# Tuning an antibody against a DUF4276 family protein

A cysteine lies on a strand of the target, a DUF4276 family protein from Bacteroidota, at a site otherwise built largely from helices and loops. The binder is an antibody Fv. Every structure and binding outcome here is a computational prediction, with nothing measured.

Target sequence: MGELKCVLLSDGSSDKVLLSVIKWVLDNHFPKQSFDCEYADFSFLRNPPNNGDVSNRIQKAKLLYNFDVVFYHRDAEDRDAGVLAQRTQEIQHQTPPEYQNCLVCVVPIKMMEAWLLIDEEAIKCAAGNRNYKDKLNLPSVQRLESIPNPKEVLHELLKTVKGPKGKLNVHEAVHLVADYIEDFSPLKNLAAFQAFEKATIECVEAILANKK

Starting antibody: VH: EVQLQQSGPELVQPGASVKISCKTSGYTFSQMAMHWVKQSHGKSLEWIGGILPGYDLISYKQSFKDKATLTVDKSSSTAYMELNSLTSEDSAVYYCATTMFAYWGQGTLVTVSA VL: DILLTQSPAILSVSPGERVSFSCRASQSVSNYLHWFQQRINGSPRLLIEYVSKLRSGIPSRFSGSGSGTDFTLTINSVESEDIADYYCQQNNFNSSTFGSGTKLEIK

Predicted complex (target, then binder):
């Protein structure tokens, strides 16, 4: 089979962190299939699509990246796990018919940073203090989807590991956490991750079946 | 164009079960939600539950989670709702509707006779 | 559980009049509030999504406004084809809720 091109789009802040998660899922479930995954960065356009303009953002991504699969990221709001299906439906509703067959919605509860709070060593490495002595107080996996602000929890852990005298580019450190995590399997217990994983498998299987 | 075709009217006895079908066309079945709605005679619309086939997500209104079972057959693009242990309170028109309730089926009348 | 209360239960107006339908939520639903029309013996039809976004094919005499807990559907000049029941609906949470409904009658 030839290489499949995947693109990641995200509402809100531009953050390619989920590429690591997406690549892990794709490689774990399709080890014989080659994937080329890119983040759709619209910041260089004169007239970029508005955040939340799903249709325009997908159309622009198709022109710029010519994808076989589009992953559309939207964080669940500060509501409980029950908003997962609702945010997914909103993206599906706003997706043009010609792209519905290649759409996978990625809706972390409550934010994508919850998916990064699974690897103490990755956090230590990303903060530039791999030998940090104290045990980090990571949330239990069972609580990840109930944390009010996972972004704040992750940022505080990174700053703690870096120490009071170190300067930390927190944005870059978050990206490094995702890069350093080798195993996202703890996330398989999360409702939002299960939904994303199932949709990914089904979408890619359908694409591969149609290419035969 | 998106079309939802429901199975025909049902006349059933108390205590029985009924399974209503909603066959869809004009969209990618796995990329849309399917919702089910109850409307008793002369009353408002009541959401029963919804299913997102591509995500294995099923949600029920609490009052219906022991009454209704939502399933899908992806190969035939058909959604199903089974209602169990029927009583006269279950007599209603039942609708299927797509993602965000943008498209609706024609309704299925279920009558539970004494 | 979100309760949507519509008032009045029945609106009786003459053709050409302006009419407004009220929907009040028991707690904020942000802008996740939608409006449906149901003609007699028909299925519901989506008129307006996200408070004020008119669906394709719906006449421009229909409009919506509001935010948070208080929402209004307006028909600027009622026509005989507008005889129907009207429902508001929220889906800001895991579950969906429909309002109690308002019946529009033409005198």
């Amino acid at each position: 089979m030839g290489e499949l091109k995947c693109v990641l789009l995200s509402d809100g802040s531009s953050d390619k962190v989920l590429l690591s998660v997406i690549k892990w899922v794709l490689d774990n479930h399709f080890p014989k299939q080659s994937f080329d995954c890119e983040y759709a960065d619209f910041s260089f356009l004169r007239n970029p699509p508005n955040n939340g303009d799903v249709s325009n953002r997908i159309q622009k991504a198709k022109l710029l990246y010519n994808f076989d699969v589009v992953f559309y990221h939207r964080d669940a709001e500060d509501r409980d796990a029950g908003v997962l299906a609702q945010r997914t439906q909103e993206i599906q509703h706003q997706t043009p018919p010609e792209y519905q067959n290649c759409l996978v919605c990625v809706v972390p509860i409550k934010m994508m940073e919850a998916w990064l709070l699974i690897d103490e060593e990755a956090i230590k490495c990303a903060a530039g203090n791999r030998n940090y002595k104290d045990k980090l107080n990571l949330p239990s996996v069972q609580r990840l989807e109930s944390i009010p602000n996972p972004k704040e929890v992750l940022h505080e852990l990174l700053k703690t590991v870096k120490g009071p005298k170190g300067k930390l580019n927190v944005h870059e450190a978050v990206h490094l956490v995702a890069d350093y995590i080798e195993d996202f399997s703890p996330l398989k217990n999360l409702a939002a991750f299960q939904a994303f994983e199932k949709a990914t498998i089904e979408c890619v299987e359908a694409i591969l079946a149609n290419k035969k | 164009e998106v079309q939802l075709q429901q199975s025909g009217p049902e006349l059933v006895q108390p205590g029985a079960s009924v399974k209503i079908s909603c066959k869809t066309s004009g969209y990618t079945f796995s990329q849309m939600a399917m919702h089910w709605v109850k409307q008793s005679h002369g009353k408002s619309l009541e959401w029963i539950g919804g299913i997102l086939p591509g995500y294995d997500l099923i949600s029920y209104k609490q009052s219906f989670k022991d009454k209704a079972t939502l399933t899908v057959d992806k190969s035939s693009s058909t959604a199903y709702m089974e209602l169990n242990s029927l009583t006269s309170e279950d007599s209603a028109v039942y609708y299927c509707a797509t993602t965000m309730f943008a498209y609706w089926g024609q309704g299925t009348l279920v009558t539970v006779s004494a | 559980d979100i309760l949507l209360t519509q008032s009045p239960a029945i609106l009786s107006v003459s053709p050409g009049e302006r009419v407004s339908f009220s929907c009040r939520a028991s707690q904020s639903v942000s802008n996740y509030l939608h409006w449906f029309q149901q003609r007699i013996n028909g299925s519901p039809r989506l008129l307006i999504e996200y408070v004020s976004k008119l669906r394709s094919g719906i006449p421009s005499r229909f409009s919506g406004s509001g935010s948070g807990t208080d929402f209004t559907l307006t028909i600027n000049s009622v026509e005989s084809e507008d005889i129907a029941d009207y429902y508001c609906q929220q889906n800001n949470f895991n579950s969906s809720t429909f309002g109690s409904g308002t019946k529009l009658e033409i005198k």

H: and L: mark heavy and light chain residues, numbered sequentially along each chain, and unprefixed residues belong to the target. Each trial mutates the parent sequence, meaning the best design so far, and is judged against it.

## Trial 1: H:Y55N

H:Y55, in CDR-H2, packs against T88, C105, A195 and A199 and hydrogen bonds to the C105 backbone. Does asparagine here compromise binding?

Result: Yes, predicted binding is far worse, and no reliable pose emerges. Asparagine is probably too short to fill the ring's space and reach the strand.

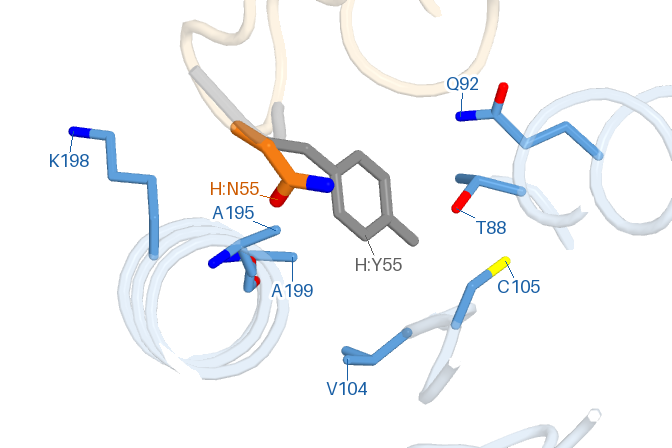
H:Y55N laid onto the parent pose near T88, C105 and A199, with the old side chain gray, the new one orange and target residues blue. The close-ups each come from a single predicted structure, whose polar contacts are dashed; the text follows the consensus of the predictions, so the two can differ.

## Trial 2: H:P53A/H:Y55N/H:D56E

H:P53 grazes E202, H:Y55 lies against C105 and its neighbours, and H:D56 forms a salt bridge with K198. Does changing all three favour or disfavour binding?

Result: It strongly disfavours predicted binding, leaving the pose uncertain. H:Y55N does that alone, so we learn little about its companions.

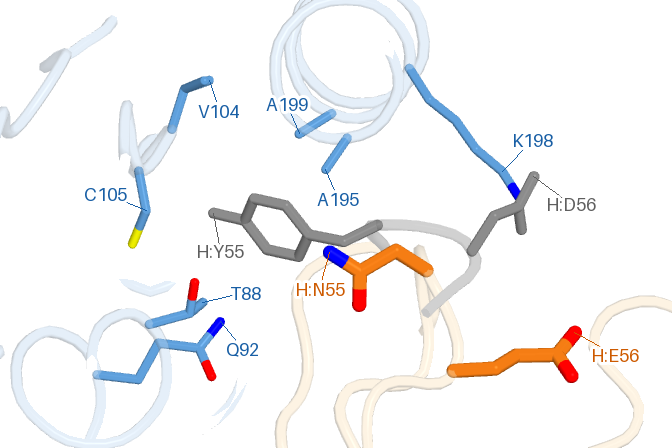
H:Y55N and H:D56E with T88, C105, K198 and A199.

## Trial 3: L:N92R/L:N94D

In CDR-L3, L:N92 brushes R79 and R87, while L:N94 rests on G82. Do these charged replacements make the antibody stick better?

Result: Yes, predicted binding improves, and both mutations enter the parent sequence. L:R92 lightly touches D80, V83 and R87, and the L:D94 backbone hydrogen bonds to Q86. The pair may suit this charged, polar patch, but the credit cannot be divided.

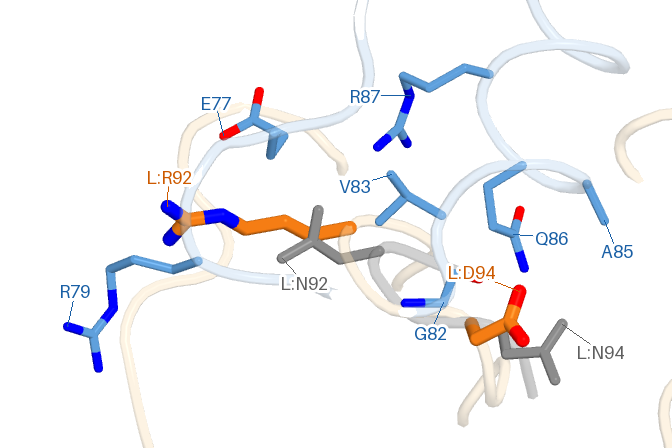
L:N92R and L:N94D with R79, G82, V83, Q86 and R87.

## Trial 4: L:N91S

L:N91 now hydrogen bonds to R87 through its own backbone. Does shrinking it to serine weaken binding?

Result: No, predicted binding strengthens, and L:N91S is kept. The same backbone bond remains, so the contacts do not explain the gain. Perhaps a smaller side chain lets the loop settle more easily.

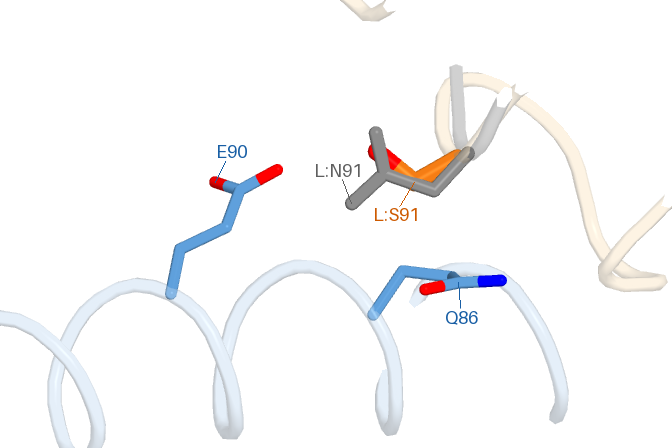
L:N91S with Q86 and E90.

## Trial 5: H:G54A

H:G54 shares a backbone-to-backbone hydrogen bond with A199. Does adding a methyl group help or hinder?

Result: Neither; predicted binding is about the same, and the parent sequence stands. Alanine only skims K198, A199 and E202, and the bridge from H:D56 to K198 disappears, apparently at little net cost.

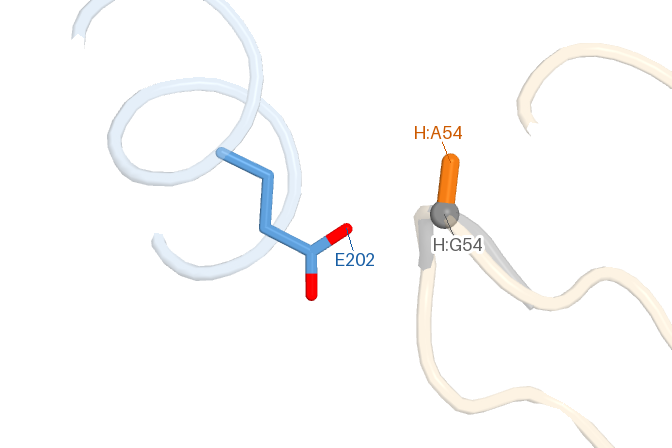
H:G54A with E202.

## Trial 6: H:G54Y/H:M100L/L:D94T

H:G54 bonds to the A199 backbone. H:M100, in CDR-H3, packs against Q89 and H93, and its backbone bonds to Q89. L:D94 now lies against G82 and the like-charged D80. Does this trio of mutations tighten binding?

Result: No, predicted binding is far worse, with no dependable pose. Tyrosine could crowd the close backbone approach at H:54, but any of the three may be responsible.

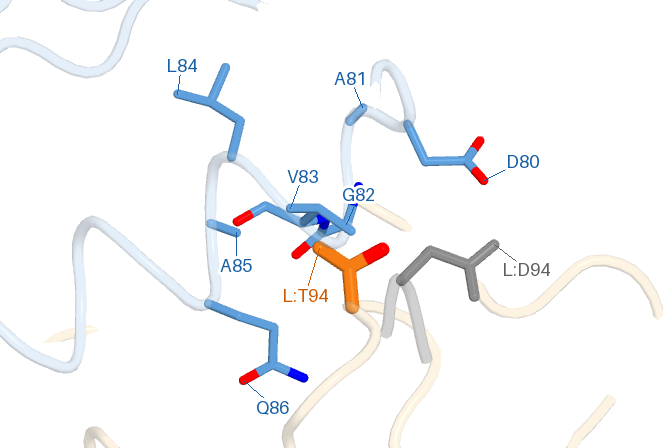
L:D94T laid onto the parent pose, with the target stretch from D80 to Q86.

## Trial 7: H:L52M

H:L52, in CDR-H2, sits against A85, T88 and Q89. Does methionine, also hydrophobic, compromise binding?

Result: Yes, the predicted loss is large, although methionine touches the same residues. In CDR-H1, H:M32 gains contact with Q100, while H:Q31 loses it and H:T28 loses its hydrogen bond to N101. Leucine's branched shape may seat the heavy chain better than a flexible, linear side chain.

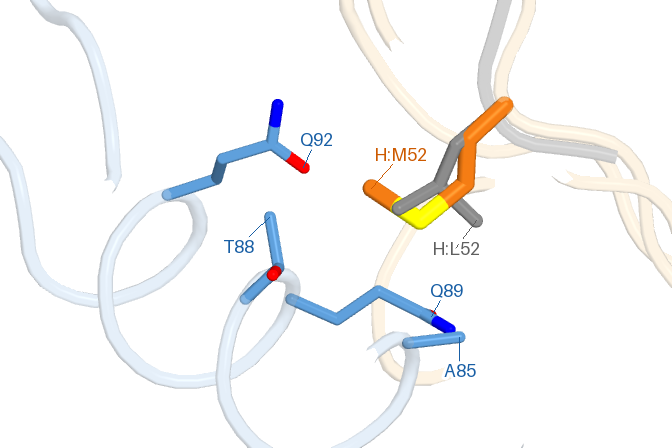
H:L52M with A85, T88, Q89 and Q92.

## Trial 8: H:P53T

H:P53 makes only glancing contact with K198 and E202. Is threonine favourable or unfavourable here?

Result: It is predicted to be highly unfavourable. Threonine finds no lasting contact, and neighbouring H:L52 comes away from A85. Proline restricts the backbone, so it probably serves by shaping CDR-H2.

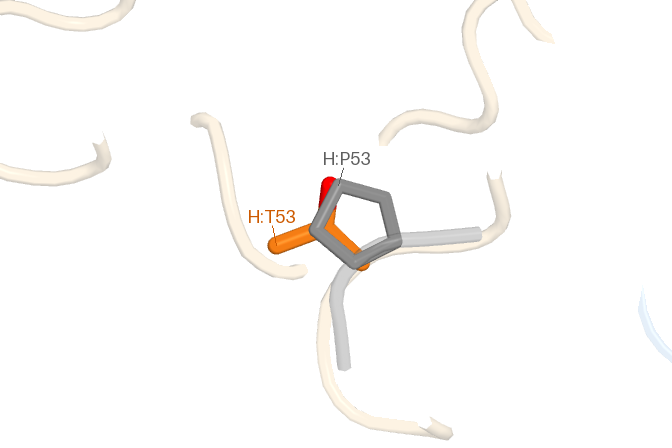
H:P53T, with no target residue close enough to draw.

## Trial 9: H:L52Q/L:F93N

H:L52 covers A85, T88 and Q89, and the backbone of L:F93 bonds to Q86. Do two polar amides give a better grip?

Result: No, modelled binding is much weaker. H:Q52 keeps T88 and hydrogen bonds to Q92 but gives up A85 and Q89, while L:N93 retains the backbone bond. H:Q31 loses its packing on Q100, and H:M100 its bond to Q89. Lost hydrophobic packing is a plausible cause, though neither mutation is isolated.

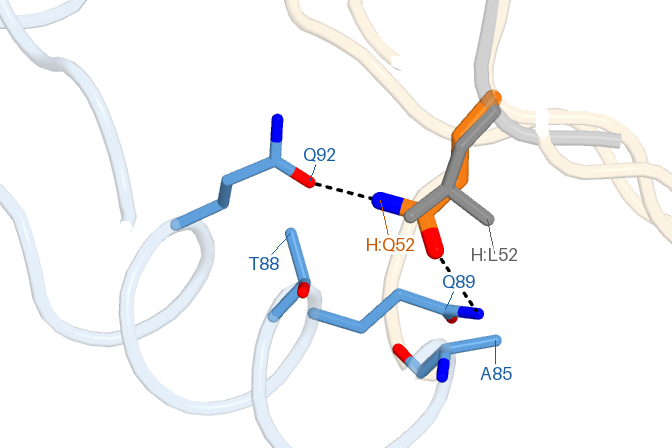
H:L52Q with A85, T88, Q89 and Q92.

## Trial 10: H:Y55Q

H:Y55 both packs among T88, C105, A195 and A199 and bonds to the C105 backbone. Does glutamine, longer than asparagine, harm binding?

Result: Yes, predicted binding falls sharply, and the pose is unresolved. An amide can donate a hydrogen bond, but it probably cannot replace the ring's broad surface.

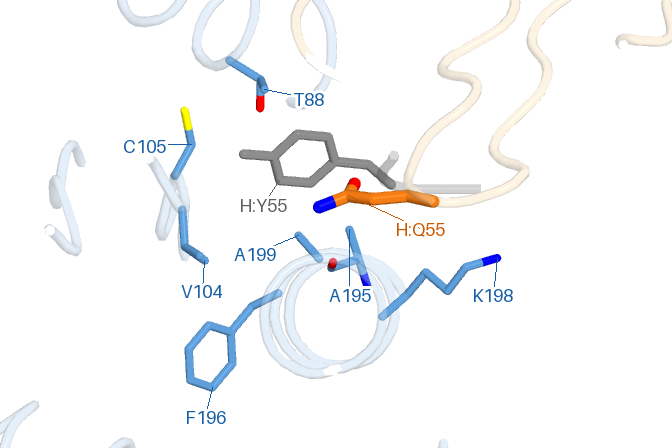
H:Y55Q laid onto the parent pose, with T88, C105, A195 and A199.

## Trial 11: L:D94R

L:D94 touches G82 and D80, placing two negative charges close together. Does reversing its charge favour or disfavour binding?

Result: It heavily disfavours predicted binding. Arginine keeps both contacts, forms a salt bridge with D80 and bonds to Q86 through its backbone. These attractive contacts do not account for the loss, a reminder that a new salt bridge guarantees nothing.

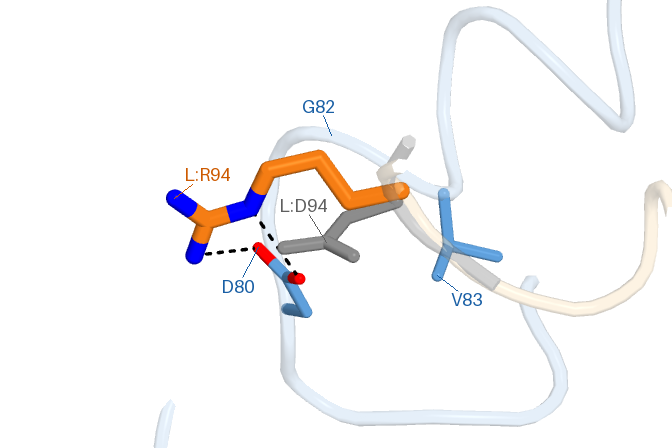
L:D94R with D80, G82 and V83.

## Trial 12: H:M32S/L:D94I

H:M32 just reaches Q92, and L:D94 lies by D80 and G82. Do serine and isoleucine make the antibody hold on better?

Result: No, predicted binding is far worse, and the pose shifts. H:S32 brushes Q92, Q100 and N101, while L:I94 lands on Q86, Q89 and E90. H:M100 loses its hold on Q89, and L:Y32 leaves R87. Isoleucine may suit the polar loop poorly, but H:M32S could also contribute.

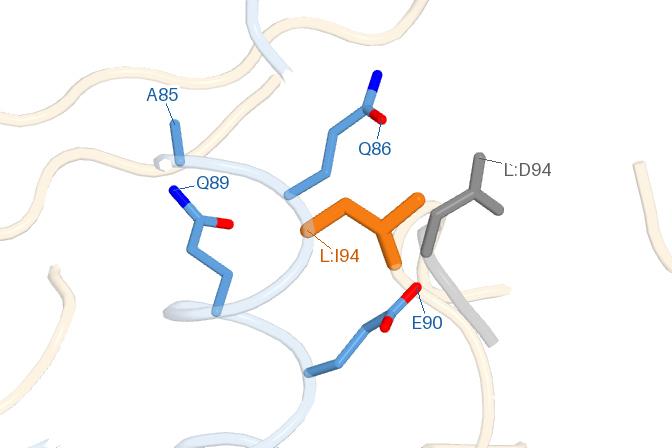
L:D94I with the old binder laid onto the new pose, beside A85, Q86, Q89 and E90.

## Trial 13: H:S30L/H:G54A/L:S96T

H:S30 has no consistent target contact, H:G54 bonds to the A199 backbone, and L:S96 hydrogen bonds to Q86. Does this combination compromise binding?

Result: No, it strengthens predicted binding, and all three join the parent sequence. H:L30 still makes no stable contact, H:A54 keeps the backbone bond, and L:T96 only grazes Q86.

CDR-H1 gains packing, with H:T28 on Q100, H:Q31 on N101 and H:M32 on Q92. This may outweigh the lost hydrogen bond from H:T28 to N101 and salt bridge from H:D56 to K198. H:G54A is neutral alone, so the gain presumably needs at least one of its partners.

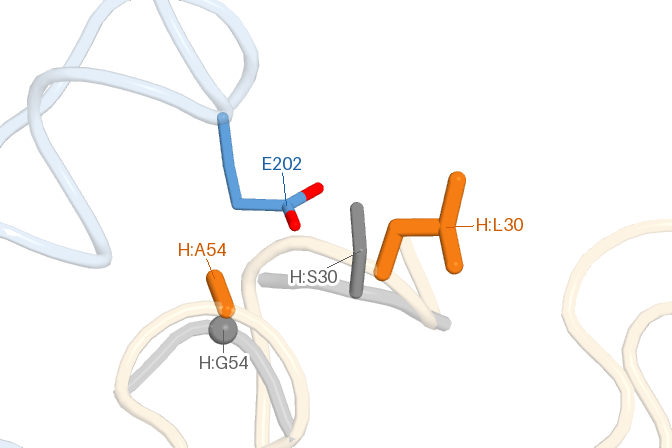
H:G54A and H:S30L with E202.

## Trial 14: L:D94N

In the new parent sequence, L:D94 packs against G82, V83 and A85. Its backbone bonds to that of G82, and its side chain to the backbone of L84, A85 and Q86. Does neutral asparagine help or hurt?

Result: It hurts predicted binding. Asparagine retains only packing on G82 and a bond from its backbone to Q86. H:T28 also loses its packing on Q100, and L:F93 on V83.

L84 begins a helix, where exposed backbone NH groups welcome a negative hydrogen bond acceptor. Aspartate probably caps that end, which would also fit the losses in variants carrying arginine, threonine or isoleucine.

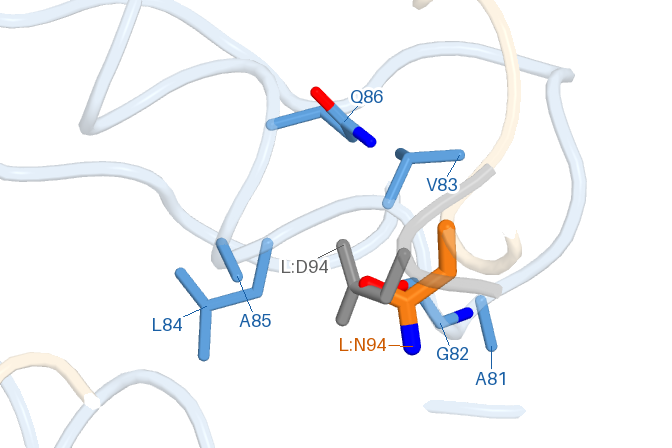
L:D94N with the target stretch from A81 to Q86.

## Trial 15: H:A33L/H:Y55L

H:A33, in CDR-H1, rests on Q89, and H:Y55 fills the space beside C105. Do two leucines improve binding?

Result: No, predicted binding is far worse, and no convincing pose is found. Leucine lacks tyrosine's flat ring and hydroxyl, and it may also be too bulky at H:33. Their effects cannot be separated.

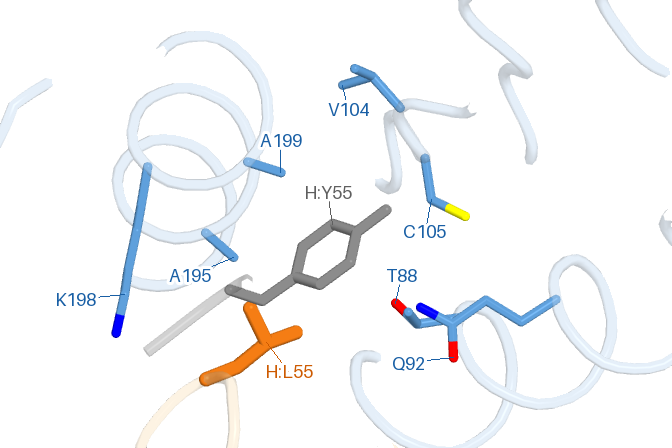
H:Y55L with T88, C105, A195 and A199.

## Trial 16: H:L57G

H:L57, in CDR-H2, nestles against L84, A85 and A195. Does removing its side chain weaken binding?

Result: Yes, predicted binding drops steeply, without a well-defined pose. Glycine probably leaves this hydrophobic patch uncovered and may loosen the loop.

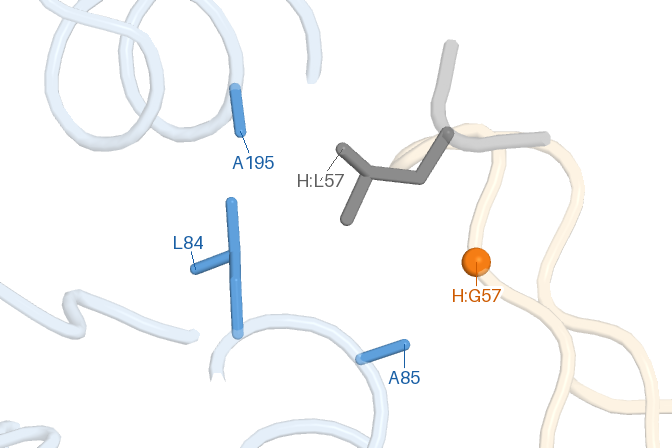
H:L57G with L84, A85 and A195.

## Trial 17: H:M100Q

H:M100 packs against Q89 and H93, with a bond from its backbone to Q89. Does glutamine favour or disfavour binding?

Result: It does neither in the prediction, so methionine stays. Glutamine keeps H93 but loses the Q89 contacts. Its similar length may be enough at this polar surface.

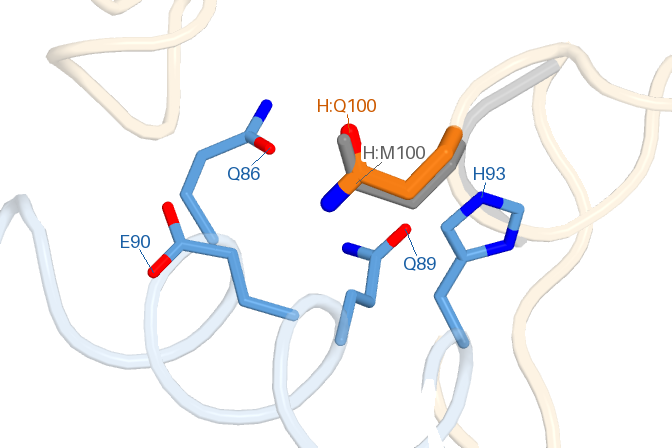
H:M100Q with Q86, Q89, E90 and H93.

## What this target wants from a binder

The best design comes from trial 13 and is predicted to bind far better than the starting antibody. It carries H:S30L/H:G54A/L:N91S/L:N92R/L:N94D/L:S96T.

Final antibody: VH: EVQLQQSGPELVQPGASVKISCKTSGYTFLQMAMHWVKQSHGKSLEWIGGILPAYDLISYKQSFKDKATLTVDKSSSTAYMELNSLTSEDSAVYYCATTMFAYWGQGTLVTVSA VL: DILLTQSPAILSVSPGERVSFSCRASQSVSNYLHWFQQRINGSPRLLIEYVSKLRSGIPSRFSGSGSGTDFTLTINSVESEDIADYYCQQSRFDSTTFGSGTKLEIK

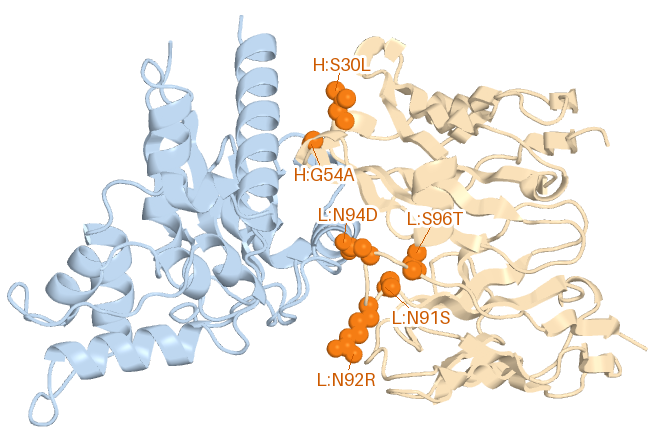
The final complex, with the target pale blue, the binder pale orange and side chains that differ from the start as orange spheres.

The predictions favour a firmly shaped, hydrophobic CDR-H2. H:Y55 supplies a ring and a hydroxyl beside C105, H:L52 covers A85, T88 and Q89, and H:L57 meets L84, A85 and A195. Proline at H:53 appears to hold them in place, and glycine or alanine fits at H:54.

In CDR-L3, they favour aspartate at L:94 against the start of the L84 helix, and a small serine at L:91. Backbone bonds from L:91 to L:93 reach R87 and Q86. L:R92 forms a salt bridge with D78 in the final model, though it is never tested alone.

Around these, CDR-H1 packs against Q92, Q100 and N101. H:H35 hydrogen bonds to Q89, L:E49 to H93, and H:K74 pairs with E202, all untested by mutation. H:100 accepts methionine or glutamine.

The predictions argue against replacing H:Y55, stripping the side chain from H:57, swapping H:P53 for threonine, or making even the mild change to methionine at H:52. They also discourage neutralising or reversing the charge at L:94, however inviting nearby D80 looks.